# Antibody Fv against bS6: substitutions across the CDR loops

The target is the small ribosomal subunit protein bS6, and the binder is an antibody Fv. No binding has been measured: every structure and outcome here is computed by a prediction model. Residues are numbered sequentially along each chain.

Target sequence: MRHYEIVFMVHPDQSEQVPGMIERYTGAITEANGKIHRLEDWGRRQLAYPIQDLHKAHYVLMNVEAPAETIEELETAFRFNDAVLRNMVMRTKGAITEASPMAKAKDERDSRRGPAGDRSYDEANAEEIAE

Starting design: VH: QVQLQQSDAELVKPGASVKISCKASGYKDEIYFMHWVKQKPEQGLEWIGYIITGSGITKYNEKFKGKATLTADKSSSTAYMQLNSLTSEDSAVYFCKMQQYSYWGQGTTLTVSS VL: DIVMTQSQKFMSTSLGNRVSVTCKASQNRNLYVAWFQQKPGQSPKTLIYSNNKRASGVPDRFTGSGSGTDFTLTINNVQSEDLAEYFCQQTSYVPFTFGGGTKLEIK

Backbone model:
């Protein structure tokens, strides 16, 4: 078992697939006796510059503990899923459970907006940052 | 070996609310998907929604928005579904399901009678 | 919503036979499909997930297959304990809809 940080970016028109993708990928990890230490759905966010002529992507962050073979299977799944635009898999030294800077910034911004902003989850996330 | 333990059957009046619990023994402080499913004999199975414990992320079948509210307490490994403004159409067996481990709860029978 | 249709509401077979339960999706969207067994008076039990993966403790005589819009649960060497209702579910797009079920009878 090793610790990993995984970020994957989904085509913005395919955001409907993200719940099923998260469940399948976390399921593969738990079936291999791994654990999910952090899971954040950042929603659609503006890109710093276009990918495949797209200006937004749906981002998901996962911090997991899993066998290397399971991570190889996930990387293969990302590569063969046309909805996945990019992925990044990094080994980490241990479990990461604290909310990411992105999640903390969103929470602070949402707290300051008050009742004026009745926005969808996707619109709020798209306004925060481009990576 | 691992069981999802649901709260007992409920008999309630129309217009009331009920809160059904589902405890995942041995999964304290873990992140997992908890799904909720409705079963009526002639209508089969209907997916209500899920909650991801820890993060509190929820997704609902649009049919059940406003009817069902999903919550969870990660420290007690317990998920909850609240059903509001009950009518006879809400009489059913309700299941919780932890998809990551392919576990189903035993079901909670809800009877709404006038 | 993606409608999952199990056109056969009832099926009869004999011990030792091979039976196929079918499930058709209303849209071809590269779906992942799960299969469940529900015996009378019990909660459902997961048999197959992600089209063809068996859940822990499920005998290998249960197999899942299919792609596109057509999905199949195959039960080889049917046993008396396979008397149950079988449901498909697509697990790719919210809402995660179920098929109407197929009741299997053993002669």

## CDR-L1 and its neighbours

A change is made to the starting design: VH Gln100Leu, VL Tyr32Gln and VL Ser92Tyr. Gln100 rests on target Thr30 and hydrogen-bonds to it through its backbone, Tyr32 lies against target Arg24, and Ser92 only grazes Glu16, Gln17, Gly20 and Arg24. The predicted outcome for binding is a large decline. The model no longer places the binder with confidence, so no new contacts can be read. Glutamine lacks tyrosine's ring, which may matter beside Arg24, but three substitutions share the result.

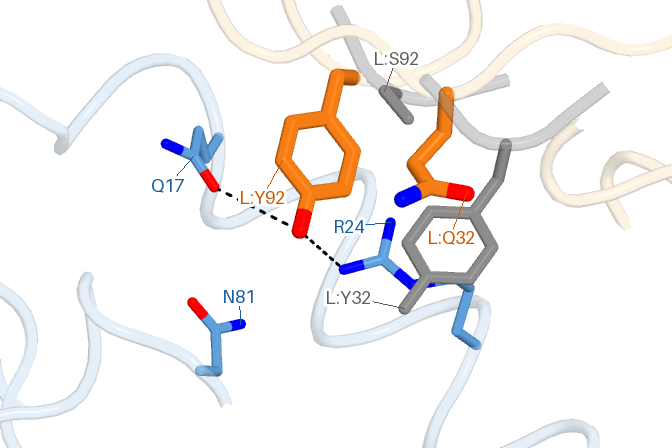
VL Ser92Tyr and Tyr32Gln near target Gln17, Arg24 and Asn81, with old side chains gray, new ones orange and target residues blue. In every panel, a dashed line is a polar contact in that particular model; a bond that most other predictions lack is treated as absent in the text.

The next variant carries one substitution, VL Tyr32Glu, at the residue that covers target Arg24. It is predicted to lose a great deal of affinity, and the starting design stays the best so far. Glu32 still sits against Arg24, and VL Phe96 gains contact with Gly20, while VH Tyr101 lets go of Thr30. An acid beside an arginine looks favorable on charge alone, so these contacts do not explain the size of the loss.

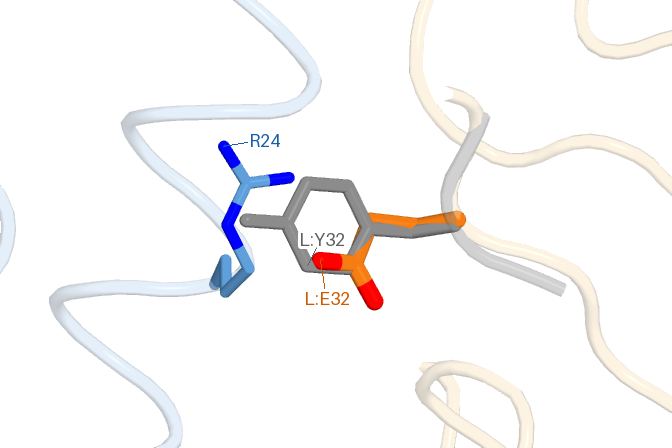
VL Tyr32Glu beside target Arg24.

Three substitutions come together next: VH Ile31Lys, VL Tyr93Asn and VL Phe96Arg. Ile31 nestles against target Ile36, His37 and Arg38; Tyr93 covers Glu16 and Gln17 and hydrogen-bonds to Gln17; Phe96 lightly meets Pro19, Gly20 and Glu23. This variant is thought to leave the binder far less able to bind the target, and it is not carried forward. No reliable placement emerges. Lysine probably suits the Ile31 site poorly, since it brings a positive charge close to Arg38, though the other two changes may be as much to blame.

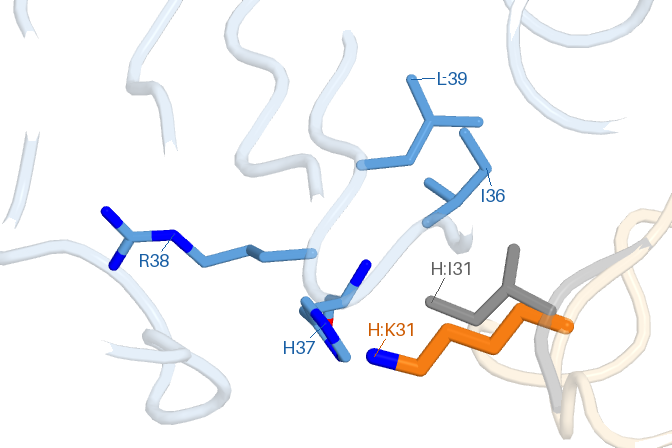
VH Ile31Lys, laid onto the earlier design's pose, near target Ile36, His37, Arg38 and Leu39.

A single change is made to the best design so far: VL Tyr32Leu, again at the residue facing target Arg24. The outcome for binding is predicted to be a large decline, and the design is left as it was. The model finds no dependable pose. Leucine is greasy but not aromatic, which suggests that hydrophobicity alone does not replace the ring.

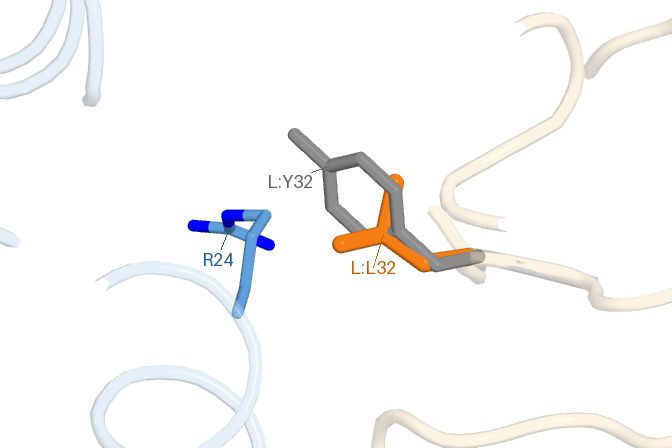
VL Tyr32Leu beside target Arg24.

The next variant combines VH Glu30Tyr, VL Arg29Phe and VL Tyr93Trp. Glu30 just reaches target Lys35, Arg29 forms a salt bridge with Glu16, and Tyr93 covers Glu16 and Gln17 with a hydrogen bond to Gln17. The variant is predicted to lose affinity, though less drastically than those above, and the starting design remains the best.

Tyr30 now rests on Lys35 and hydrogen-bonds to it, and VH Ile31 gains a backbone-to-backbone hydrogen bond with Ile36 and contact with Leu39. VH Gln99 trades its contact with Glu23 for a hydrogen bond to Thr30, which VH Tyr101 no longer touches. Phe29 has no lasting contact, and Trp93 keeps its packing but not its hydrogen bond. Tryptophan lacks tyrosine's hydroxyl, a possible part of the cost, but the three effects cannot be separated.

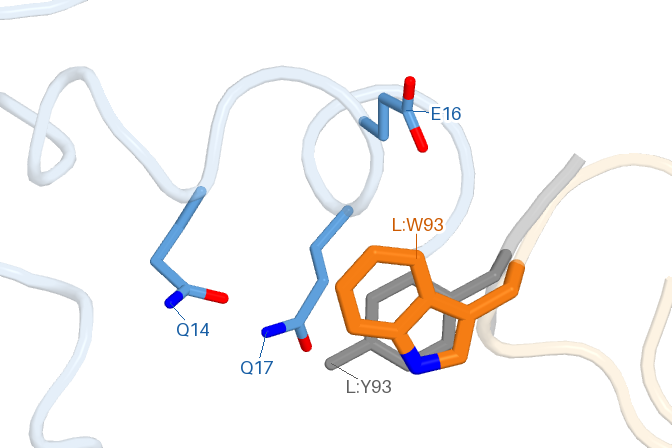
VL Tyr93Trp near target Gln14, Glu16 and Gln17.

VL Tyr32Met tests the Arg24-facing position once more, alone. This variant is thought to leave the binder far less able to bind the target; the best design so far is unchanged. Again the model cannot settle the complex. Methionine is flexible and has no ring, so the likeliest common thread at position 32 is the loss of tyrosine's aromatic face.

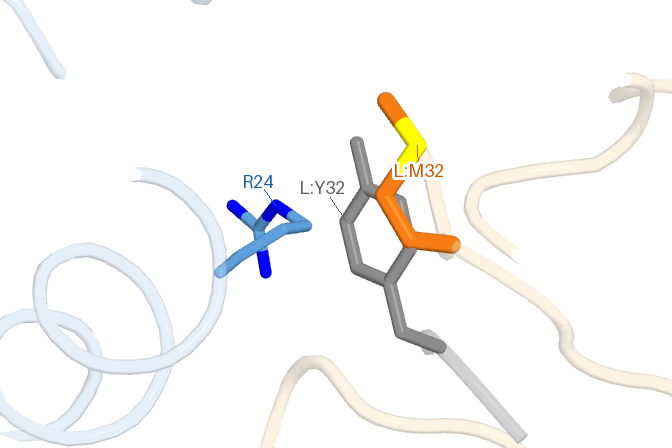
VL Tyr32Met beside target Arg24.

## CDR-H3 and the surfaces around it

A change is made to the binder: VH Tyr101Pro, where the tyrosine leans on target Thr30. The predicted outcome for binding is an improvement, and this becomes the best design so far. Pro101 touches both Thr30 and Glu31. VH Gln99 gains side-chain hydrogen bonds to the backbone of Glu23 and to Thr26, and VL Phe96 meets Gly20, while VH Gln100 gives up its packing on Thr30. Proline is rigid, which may help hold the loop in a useful shape.

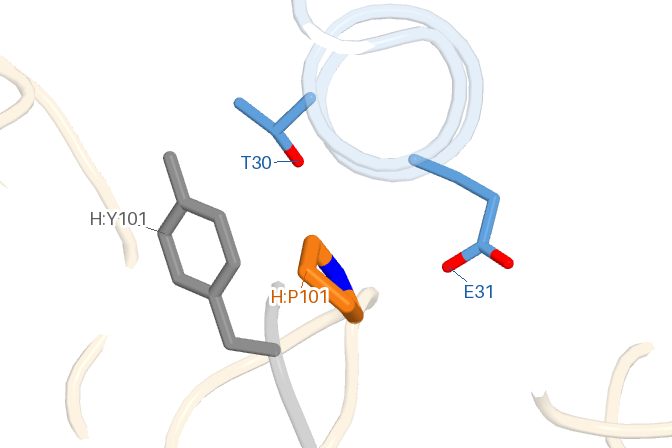
VH Tyr101Pro near target Thr30 and Glu31.

With Pro101 in place, the next variant adds VH Glu30Gln, VH His35Arg and VL Ser56Lys. Glu30 has no steady partner, His35 rests on target Glu23 and hydrogen-bonds to it, and Ser56 skims Glu31. The variant is predicted to lose affinity, so the Pro101 design stays the best.

Arg35 forms a salt bridge with Glu23, Gln30 grazes His37, and Lys56 packs against Glu31, bonds to it through its backbone and hydrogen-bonds to Asn33. But the whole pose shifts. VL Phe96 moves onto Pro19, Gln99 loses its bond to Thr26, and Gln100 loses Gly27 and its backbone bond to Thr30. The bulkier arginine may contribute to the shift; the combination leaves that open.

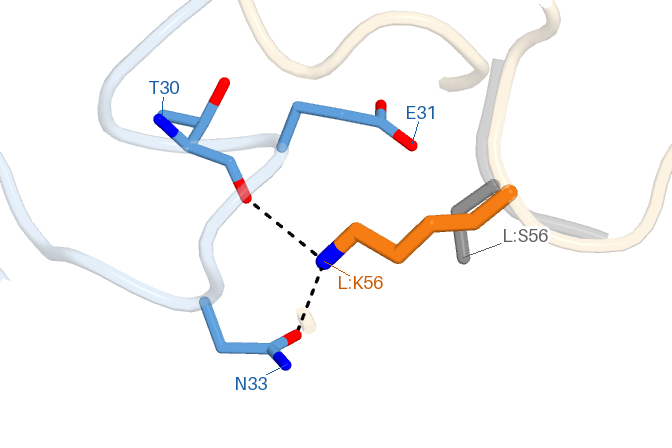
VL Ser56Lys near target Thr30, Glu31 and Asn33, with the old binder laid onto the new pose.

Next come VH Gln100Asn, VL Ser56Lys and VL Phe96Ala. Gln100 sits on target Gly27 and bonds to Thr30 through its backbone, Ser56 skims Glu31, and Phe96 covers Gly20. This variant is thought to leave the binder far less able to bind the target, and it is set aside. The model offers no trustworthy pose. Alanine removes nearly all of phenylalanine's bulk, a plausible but unisolated cause.

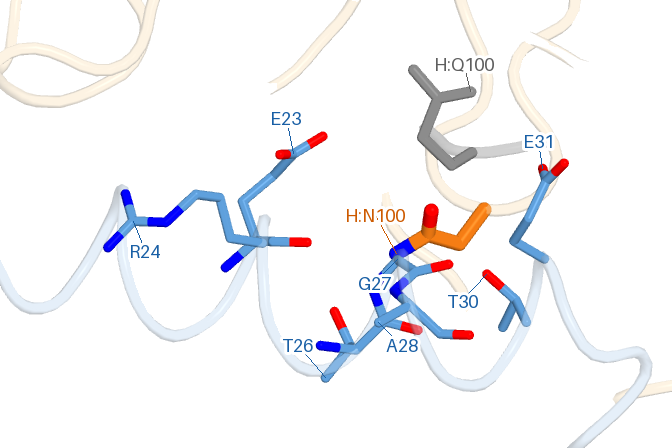
VH Gln100Asn, laid onto the earlier design's pose, near target Glu23, Arg24, Gly27, Thr30 and Glu31.

Another change is made to the Pro101 design: VH Tyr50Thr, VH Gln100Lys and VL Tyr93Lys. Tyr50 lies on target Pro19, Gln100 contacts Gly27 and Thr30 as before, and Tyr93 covers Glu16 and Gln17 with a hydrogen bond to Gln17. The predicted outcome for binding is a large decline, and the best design so far stands. Confidence in the placement collapses. Two aromatic side chains disappear at once, which probably strips away packing, though Gln100Lys may also matter.

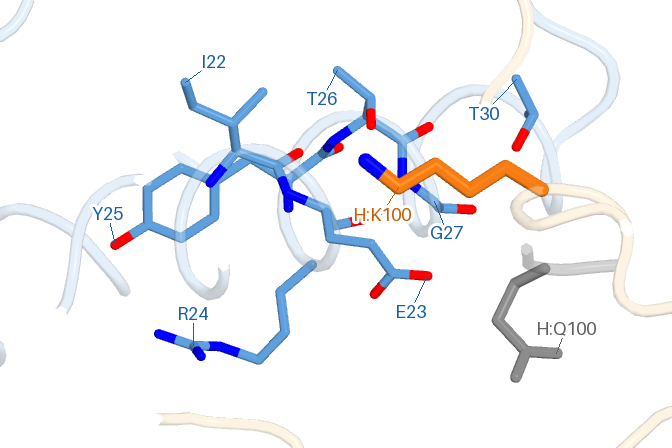
VH Gln100Lys, laid onto the earlier design's pose, near target Glu23, Arg24, Gly27 and Thr30.

## CDR-L3 against the first helix

The next variant combines VH Thr53Val, VL Ser92Asn and VL Val94Thr. Thr53 has no steady target contact, Ser92 only grazes Glu16, Gln17, Gly20 and Arg24, and Val94 rests on Pro19. The variant is predicted to gain affinity, and all three substitutions are carried forward.

Asn92 now packs against Gln17 and hydrogen-bonds to Arg24. Thr94 keeps Pro19 and adds a backbone-to-backbone hydrogen bond with Glu16, while Val53 still touches nothing steadily. VH Gln100 and VL Tyr49 each gain a hydrogen bond to Glu31. In exchange, Gln99 loses its bonds to Glu23 and Thr26, and Gln100 its backbone bond to Thr30. Asparagine's larger polar side chain probably suits this polar patch better than serine's, but the credit is shared.

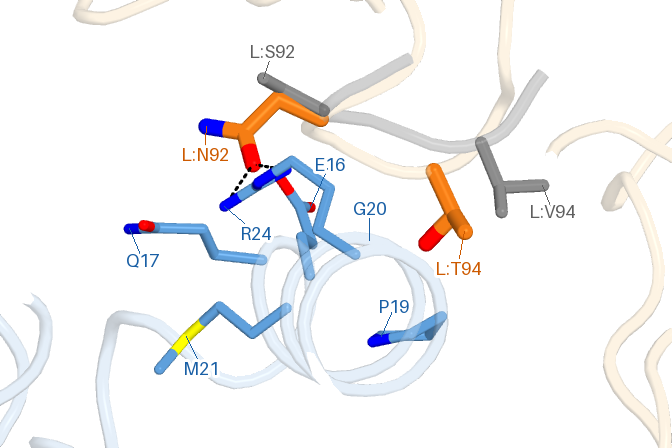
VL Ser92Asn and Val94Thr near target Glu16, Gln17, Pro19 and Arg24.

## CDR-H1 and the centre of the site

VH Phe33Ile is made alone, at a residue that packs against target Ile22 and Glu23. This variant is thought to leave the binder less able to bind the target, and it is not kept. Ile33 still meets both residues. VH Lys59 gains Pro19 and Gln100 regains its backbone bond to Thr30, but Ile31 loses Leu39, Gln100 loses Glu31 and VL Asn92 loses its packing on Gln17. Isoleucine is smaller and has no ring, so it may fill the space less well.

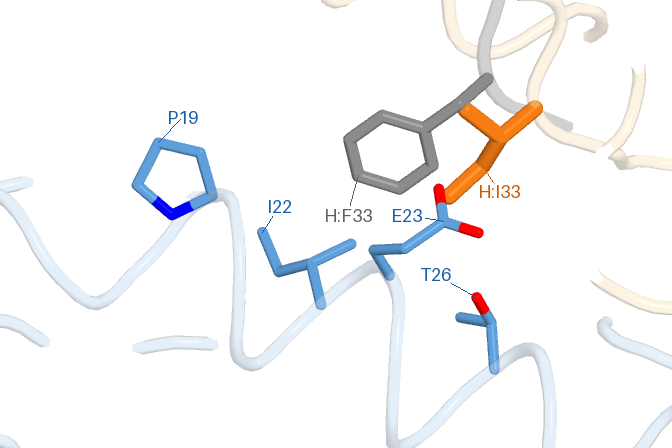
VH Phe33Ile near target Pro19, Ile22, Glu23 and Thr26.

The same position is changed again: VH Phe33Tyr, replacing the ring that rests on target Ile22 and Glu23. The predicted outcome for binding is a large decline, and Phe33 stays. The model gives no firm pose. Tyrosine keeps the ring but adds a polar hydroxyl, which this spot may not accommodate.

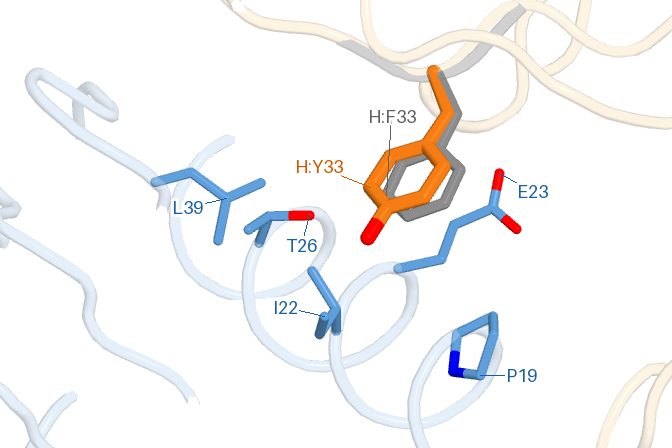
VH Phe33Tyr, laid onto the earlier design's pose, near target Ile22, Glu23 and Leu39.

The next variant joins VH Asp29Asn, VH Ser102Asn and VL Arg29Val. VH Asp29 skims target Thr30 and Gly34, Ser102 has no steady contact, and VL Arg29, no longer bridged to Glu16, only grazes Gln14. The variant is predicted to gain affinity and becomes the best design so far.

VH Asn29 also reaches Lys35, lightly; VH Asn102 and VL Val29 make no steady contact. The clearer gains lie elsewhere: VH Ile57 packs on Leu39, VH Lys59 forms a salt bridge with Glu16, and VL Thr94 adds a hydrogen bond to Glu16, while Asn92 gives up its bond to Arg24. The opposite charges of Lys59 and Glu16 probably help, but the contacts do not show which substitution brings them together.

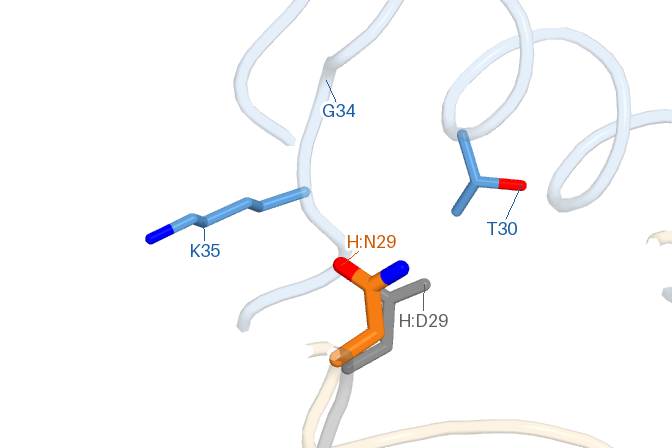
VH Asp29Asn near target Thr30, Gly34 and Lys35.

## The assembled interface

This last variant is the overall best, predicted to bind far better than the starting design. It carries VH Asp29Asn, Thr53Val, Tyr101Pro and Ser102Asn, with VL Arg29Val, Ser92Asn and Val94Thr.

Final design: VH: QVQLQQSDAELVKPGASVKISCKASGYKNEIYFMHWVKQKPEQGLEWIGYIIVGSGITKYNEKFKGKATLTADKSSSTAYMQLNSLTSEDSAVYFCKMQQPNYWGQGTTLTVSS VL: DIVMTQSQKFMSTSLGNRVSVTCKASQNVNLYVAWFQQKPGQSPKTLIYSNNKRASGVPDRFTGSGSGTDFTLTINNVQSEDLAEYFCQQTNYTPFTFGGGTKLEIK

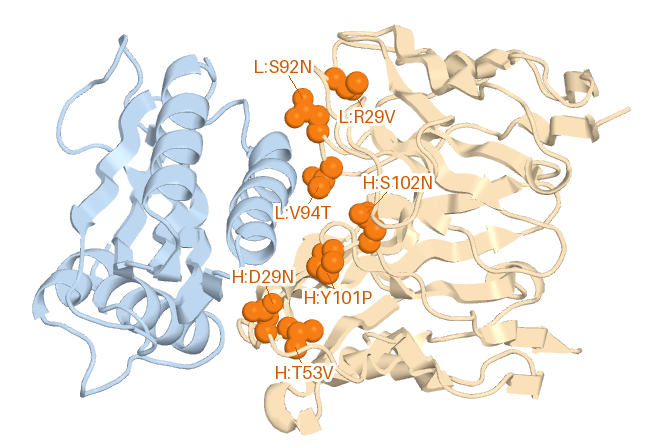
The whole final complex, target pale blue and binder pale orange, with side chains that differ from the start as orange spheres.

## What this target wants from a binder

The predictions favor an aromatic and greasy core with polar contacts around it. VL Tyr32 over target Arg24 is the clearest requirement: glutamic acid, leucine and methionine each fail there alone. VH Phe33 should stay phenylalanine against Ile22 and Glu23, since both a smaller side chain and an added hydroxyl cost predicted affinity. VH Pro101 is the one gain isolated to a single substitution.

Other lessons are less certain because changes came together. Keeping VH Tyr50 on Pro19, VL Tyr93 on Glu16 and Gln17, and VH Ile31 on the Ile36 to Leu39 strand looks prudent, as does keeping VL Phe96 large and aromatic. VH Gln100 appears only in losing combinations when replaced. Asparagine at VL 92 and threonine at VL 94 suit the polar edge near Glu16 and Gln17, and VH Lys59 can pair with Glu16. VL Arg29 seems dispensable once its salt bridge is gone.

What to avoid, on these predictions, is trading the core aromatics for charged or small side chains, or judging a substitution by its new contacts alone: VH His35Arg and VL Ser56Lys arrive with new bonds to the target, yet their shared variant is predicted to be weaker.